The target is a DUF1934 domain-containing protein from Caryophanon, possibly a single domain of it.

Target sequence: MSNDLGASVNVRLVSTIDYTAGETERIEMWLDGQIVEKNNVKYLRYTEEHESRTITTTIKLAGQQSFIMRKGAVNMRLPLNITQRETGHYNSEAGSIPLWVDTHRLQYTYDNKSQFDVQYDLYVGGQQTGTYTLNLTFTEESS

Starting nanobody, numbered sequentially along the chain: QVQLVESGGGLVQPGRSLRLSCAASGYKGFIFFMAWYRQAPGKQRELVASIILGVITNYADSVKGRFTISRDNGKNTVYLQMNSLKPEDTAVYYCNVDAGAYWGQGTQVTVSS

All structures and binding effects here are computed estimates that experiments would have to confirm.

Is the Phe30Ser mutant a stronger binder, a weaker one, or unchanged? Result: predicted to be weaker. In the binder's CDR1, Phe30 lies across the target's Ser15, Thr16, Ile17, Glu25 and Ile27. With serine there is no reliable pose to inspect, but a small polar group probably cannot cover the two isoleucines. The starting nanobody remains the working design.

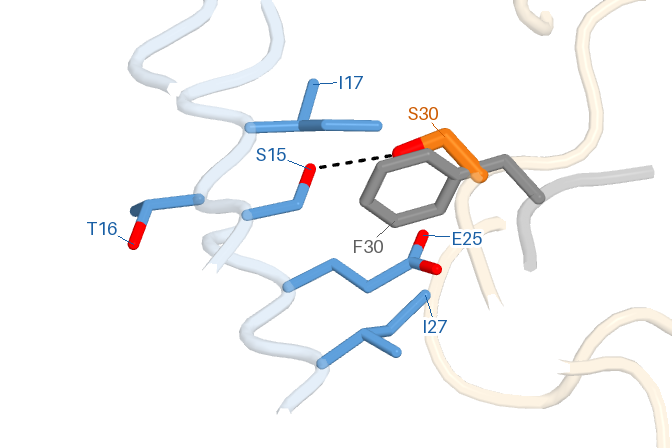
Phe30Ser, with the old side chain gray, the new one orange, and target residues including Ile17 and Ile27 blue. Only one of the repeated predictions is pictured each time, with dashes for its possible hydrogen bonds; the text goes by what most predictions agree on, which may be fewer bonds.

Does the binder attach better after Tyr27Leu/Leu53Pro/Val55Pro? Result: no, it is predicted to attach less well. The nanobody takes a different pose, with its Leu27 backbone hydrogen-bonded to target Glu25. In CDR2, Pro53 meets target Ile97 and Val124, while Pro55 gives up valine's contacts with target Gln127 and Thr129. The prolines may distort the loop, though no single substitution can be blamed.

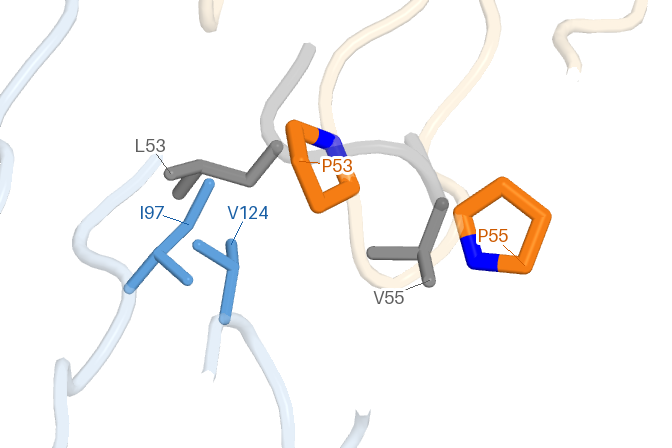
Leu53Pro/Val55Pro near target Ile97 and Val124, with the old binder overlaid on the new pose.

Is Leu53Val alone a gain, a loss, or neutral for binding? Result: a predicted loss. Binder Leu53 only grazes a largely hydrophobic patch that includes target Leu99, Leu122, Val124 and Thr129. Valine settles against Thr129, but the pose shifts. Binder Arg71 gains a salt bridge to target Glu25, while binder Phe32 and Ile52 leave target Met76 and Tyr90, respectively. That hydrophobic packing may be worth more than the new charge pair.

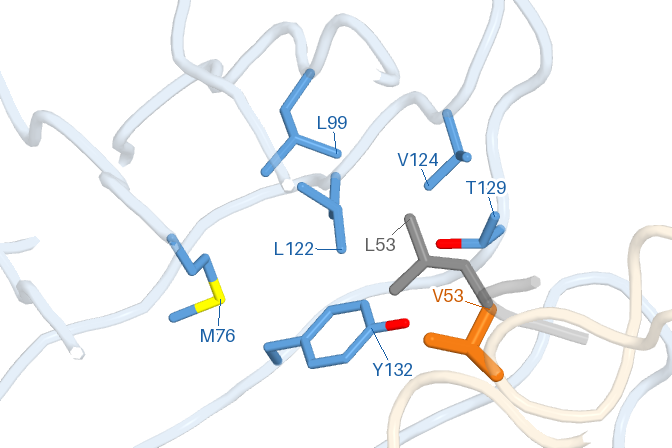
Leu53Val among target Met76, Leu99, Leu122, Val124 and Thr129.

Which bin suits Gly29Glu: stronger, weaker, or no change? Result: weaker predicted binding. This CDR1 glycine sits lightly against target Ile27, Met29 and Glu48. Glutamate makes a hydrogen bond to target His50 but brings its negative charge close to Glu48. Repulsion may contribute, as may the loss of glycine's compactness and flexibility.

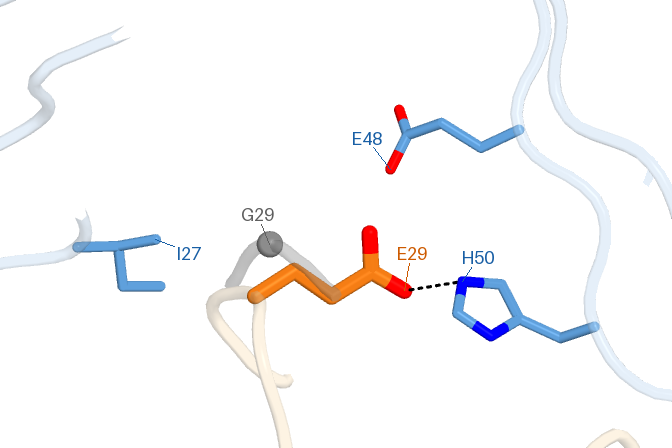
Gly29Glu beside target Ile27, Glu48 and His50.

Does Asp98Glu/Ala99Gly/Ala101Leu, in CDR3, improve attachment? Result: yes, the prediction is that it attaches better. Where binder Asp98 made only glancing contact, the longer glutamate rests on target Val74 and hydrogen-bonds to target Tyr90. Binder Leu101 keeps alanine's contact with target Arg53 and adds His50, while Gly99 contributes little directly. Elsewhere, binder Tyr27, Phe33 and Leu53 now meet target His50, Tyr90 and Thr129, respectively. Longer reach plausibly helps, but the credit belongs to the set, which enters the working design.

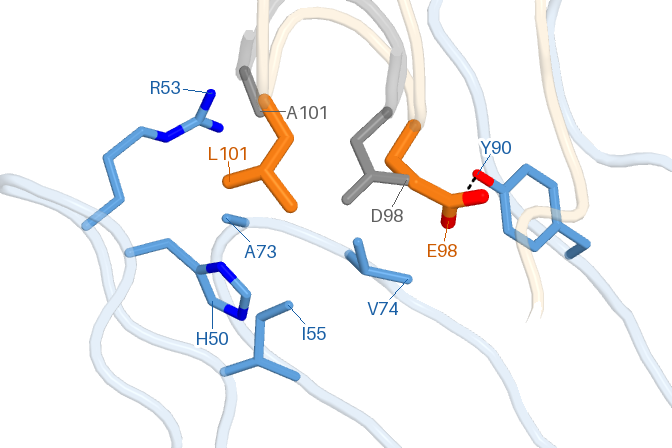
Asp98Glu and Ala101Leu with target His50, Arg53, Val74 and Tyr90.

How would you label Ile52Arg: gain, loss, or neutral? Result: a loss in predicted binding. In CDR2, Ile52 makes hydrophobic contact with target Ile97. Arginine instead lies against target Ile17 and forms a salt bridge with target Glu25, in a different pose altogether. The original site probably accommodates a long, charged side chain poorly.

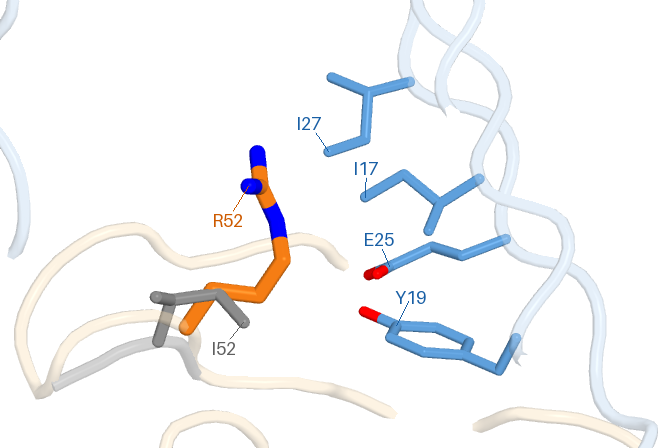
Ile52Arg near target Ile17 and Glu25, with the old binder superimposed on the new pose.

Does Tyr27Phe make a stronger binder, a weaker one, or no difference? Result: a much weaker binder, as modelled. Without its hydroxyl, this CDR1 ring leaves target His50 and only brushes target Ile27 and Met29. The pose shifts, and binder Glu98 trades target Val74 and Tyr90 for Ile55 and a salt bridge with Arg70. Tyrosine may help hold the arrangement in place, although its contacts do not show why the hydroxyl matters so much.

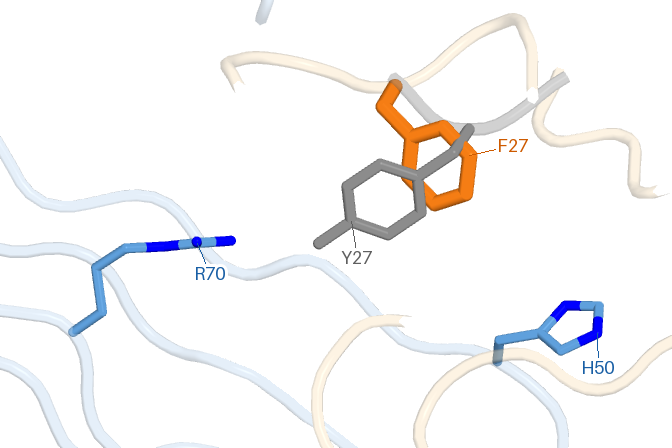
Tyr27Phe with target His50 and Arg70.

Will the binder hold on better with Gly99Leu? Result: no, it is expected to bind about as before. In CDR3, glycine skims target Tyr90 and Glu93, whereas leucine rests against Tyr90 and Ser92. There is apparently room for the larger side chain, but the added contact brings no clear benefit. The working design keeps glycine.

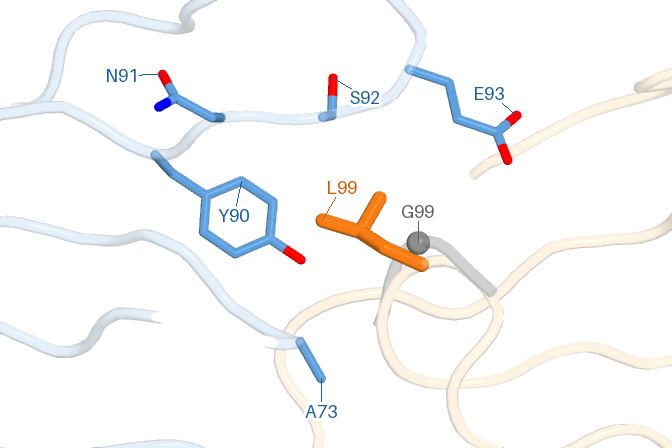
Gly99Leu next to target Tyr90, Ser92 and Glu93.

Gain, loss, or neutral: what do you make of Phe30Ile? Result: a computed gain. The binder's aromatic ring spreads over the target strands bearing Ile17 and Ile27. Isoleucine keeps Ile17, releases the rest and reaches target Tyr132. Together with the serine mutant, this suggests that the position needs a hydrophobic side chain, and that fit matters more than breadth of contact. Ile30 joins the working design.

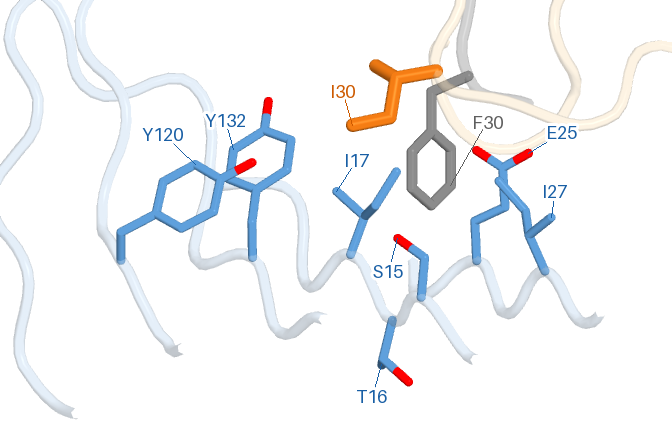
Phe30Ile among target Ile17, Glu25, Ile27 and Tyr132.

Where does Phe33Leu fall: stronger, weaker, or unchanged? Result: stronger, by prediction. In CDR1, Phe33 touches target Tyr90 and Ser92, and leucine retains only Tyr90. The contacts alone do not explain the improvement, though a smaller, more flexible hydrophobic group may sit more comfortably against the tyrosine. Leu33 is carried forward.

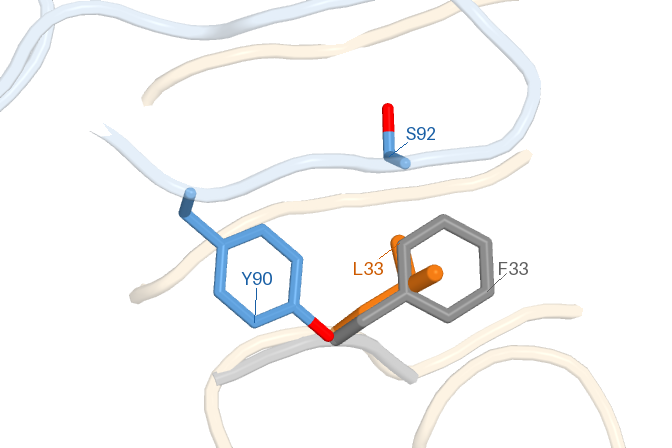
Phe33Leu beside target Tyr90 and Ser92.

Is attachment any better after Gly29Leu/Leu101Glu/Tyr102Asn? Result: no, it is predicted to be far worse. Binder Leu101 had rested on target His50 and Arg53, while binder Tyr102 hydrogen-bonded to His50 and lay against both it and target Glu51. Now neither Leu29 nor Glu101 finds a lasting partner, Asn102 just grazes Glu51, and the pose shifts. Losing CDR3's cover over His50 is a likely cause, though the substitution in CDR1 may share the blame.

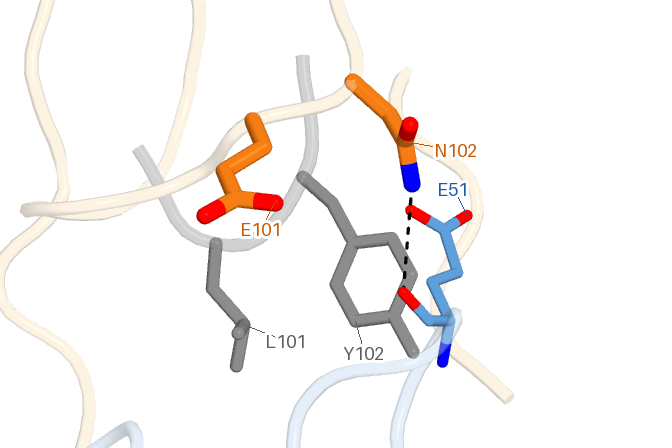
Leu101Glu/Tyr102Asn near target Glu51, with the old binder laid over the new pose.

Should Gly29Phe count as a gain, a loss, or neutral? Result: a modelled loss. Glycine's faint contact with target Ile27 gives way to a ring lying against target Arg70, so missing contact is not the explanation. Glutamate, leucine and phenylalanine have each appeared here in weaker mutants, which suggests that CDR1 needs glycine's small size or backbone freedom.

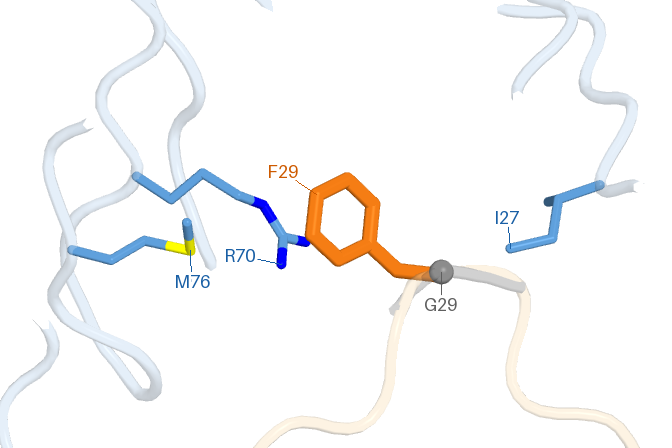
Gly29Phe with target Ile27, Arg70 and Met76.

Stronger, weaker, or no change: what follows from Ile56Leu? Result: essentially no predicted change. In CDR2, isoleucine touches target Ile97 and Val124. Leucine keeps only Val124, while neighbouring binder Val55 picks up target Thr129. These similarly sized hydrophobic residues seem roughly interchangeable here, and Ile56 stays.

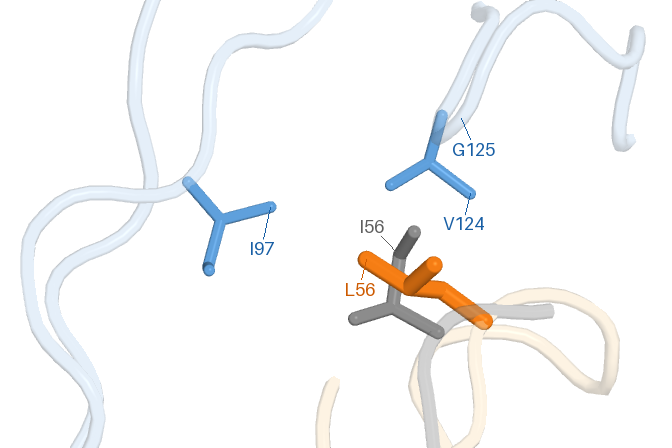
Ile56Leu beside target Ile97 and Val124.

Does Phe32Trp help the binder attach? Result: no, its computed attachment is poorer. In CDR1, Phe32 nestles among target Met76, Tyr90 and Leu122. Tryptophan keeps these and adds target Leu78 and Leu99, but binder Val55 loses target Val124, and framework Asn76 loses its hydrogen bond to target Glu25. The larger ring may fill its own site at the expense of the fit elsewhere.

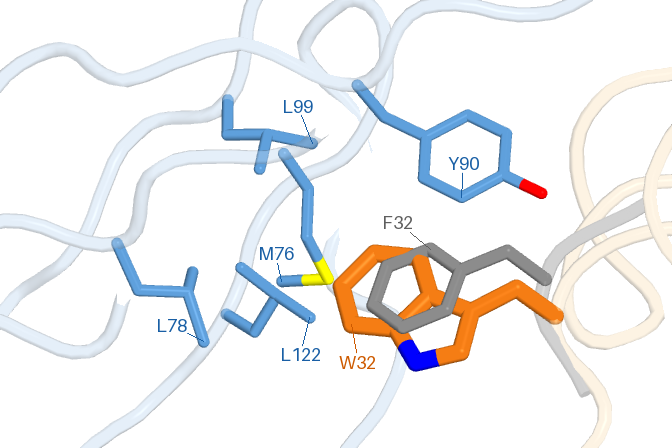
Phe32Trp among target Met76, Leu78, Tyr90, Leu99 and Leu122.

Which label fits Glu98His: gain, loss, or neutral? Result: loss, according to the prediction. Histidine preserves this CDR3 position's contact with target Val74 but lacks the hydrogen bond to target Tyr90. Binder Lys28 gains contact with target Ile27, apparently without compensating. This supports the idea that glutamate is useful because it reaches the tyrosine and accepts a hydrogen bond from it.

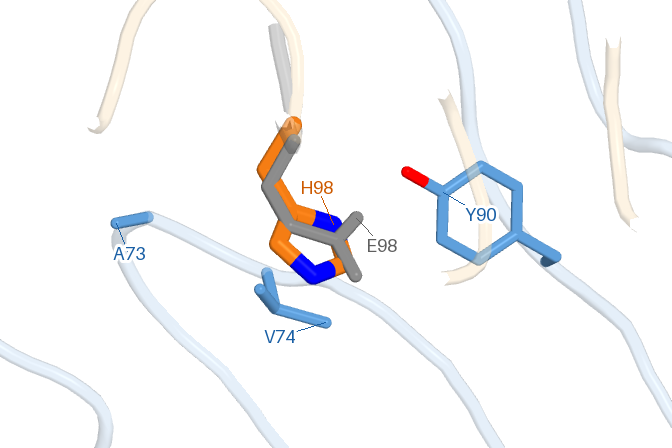
Glu98His with target Ala73, Val74 and Tyr90.

Would you sort Tyr27Gly/Leu53Phe/Tyr102Arg as stronger, weaker, or unchanged? Result: predicted to be much weaker. Binder Phe53 extends leucine's contact with target Thr129 to Tyr90, Leu99, Leu122 and Val124. Binder Arg102 holds on to target His50 but drops Glu51, and Gly27 loses tyrosine's contact with His50. Binder Ile30 and Phe32 also part from target Tyr132 and Leu122, respectively. Given the Tyr27Phe outcome, removing Tyr27 is a reasonable suspect, but crowding by Phe53 could matter too.

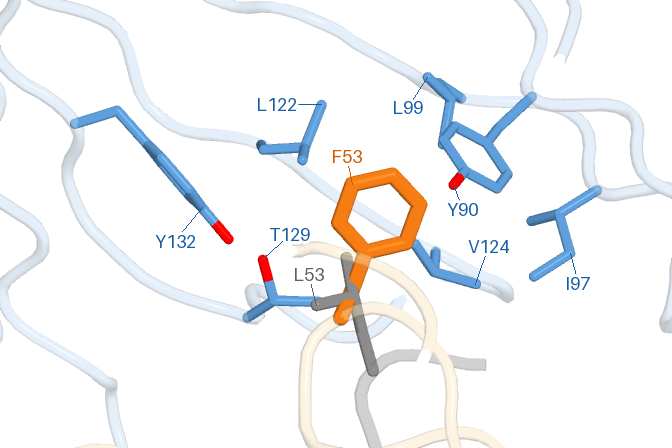
Leu53Phe among target Tyr90, Leu99, Leu122, Val124 and Thr129.

Does the binder attach better with Leu33Phe/Ile56Val/Asn58Leu? Result: no, less well in the prediction. Binder Phe33 still meets target Tyr90, but in CDR2 the shorter Val56 keeps target Val124 without Ile97, and Leu58 loses asparagine's slight touch on target Ala94. Binder Glu98 and Leu101 also slip off target Val74 and Arg53, respectively. Undoing the helpful Phe33Leu substitution probably contributes, though the effects cannot be separated.

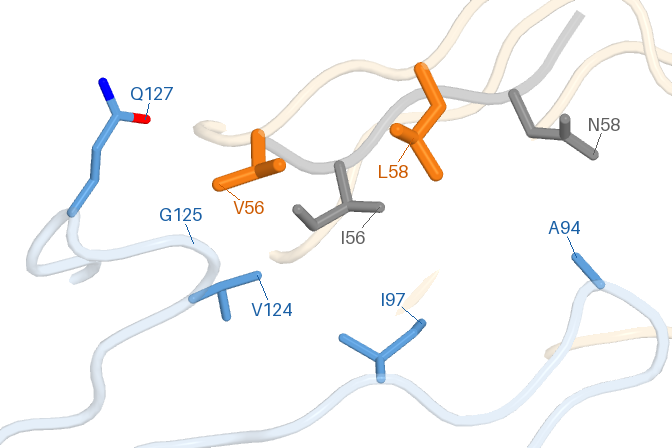
Ile56Val/Asn58Leu near target Ala94, Ile97 and Val124.

Is Lys28Pro best called a gain, a loss, or neutral? Result: an expected loss of binding. Proline keeps this CDR1 lysine's contact with target Met29 and adds Glu48. Next door, however, binder Tyr27 leaves target His50 to hydrogen-bond with target Arg70, and binder Val55 and Glu98 lose target Val124 and Val74, respectively. Proline's constrained backbone may redirect the loop, with effects across the interface.

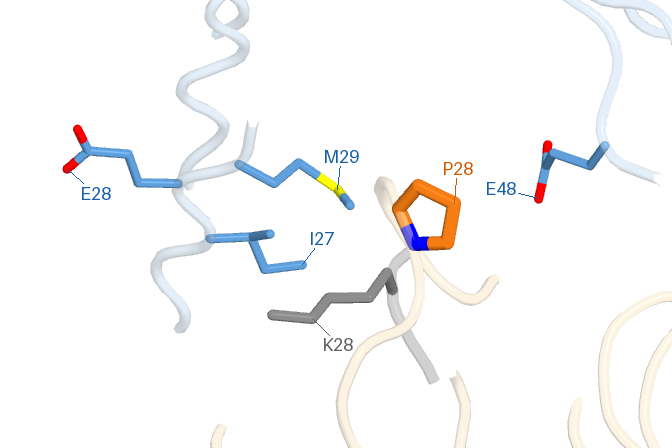
Lys28Pro beside target Ile27, Met29 and Glu48.

The best design overall carries Phe30Ile/Phe33Leu/Asp98Glu/Ala99Gly/Ala101Leu. It is predicted to bind far better than the starting nanobody, with a confidently modelled interface.

Final sequence: QVQLVESGGGLVQPGRSLRLSCAASGYKGIIFLMAWYRQAPGKQRELVASIILGVITNYADSVKGRFTISRDNGKNTVYLQMNSLKPEDTAVYYCNVEGGLYWGQGTQVTVSS

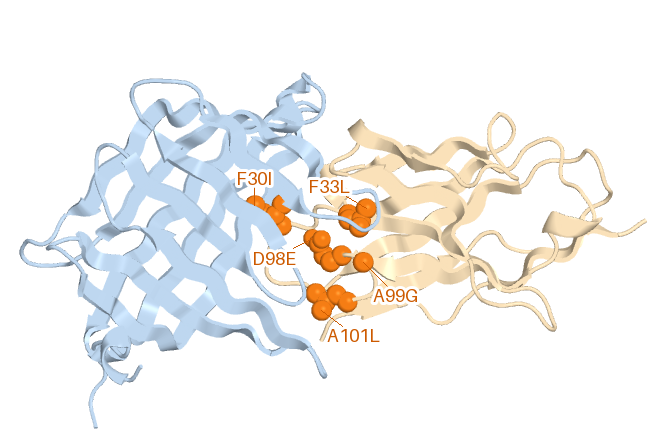
The final complex, with the target pale blue, the binder pale orange, and side chains that differ from the start as orange spheres.

What, then, does this target want from a binder? The predictions favor hydrophobic side chains of well-matched size along its strands. In CDR1, that means Ile30 against target Ile17 and Tyr132, Phe32 among target Met76, Tyr90 and Leu122, and Leu33 on Tyr90. In CDR2, they favor aliphatic residues at 52, 53, 55 and 56 over the region around target Ile97, Val124 and Thr129, with either isoleucine or leucine at 56.

They also favor keeping target His50 covered by binder Tyr27, Leu101 and Tyr102, with tyrosine specifically at 27. Binder position 98 does best with a glutamate that reaches target Tyr90, and position 29 with glycine, while 99 accepts glycine or leucine.

The predictions argue against serine at binder position 30, arginine at 52, valine at 53, tryptophan at 32 and proline at 28. An added contact or salt bridge is not enough on this surface if the rest of the binder moves out of place to make it.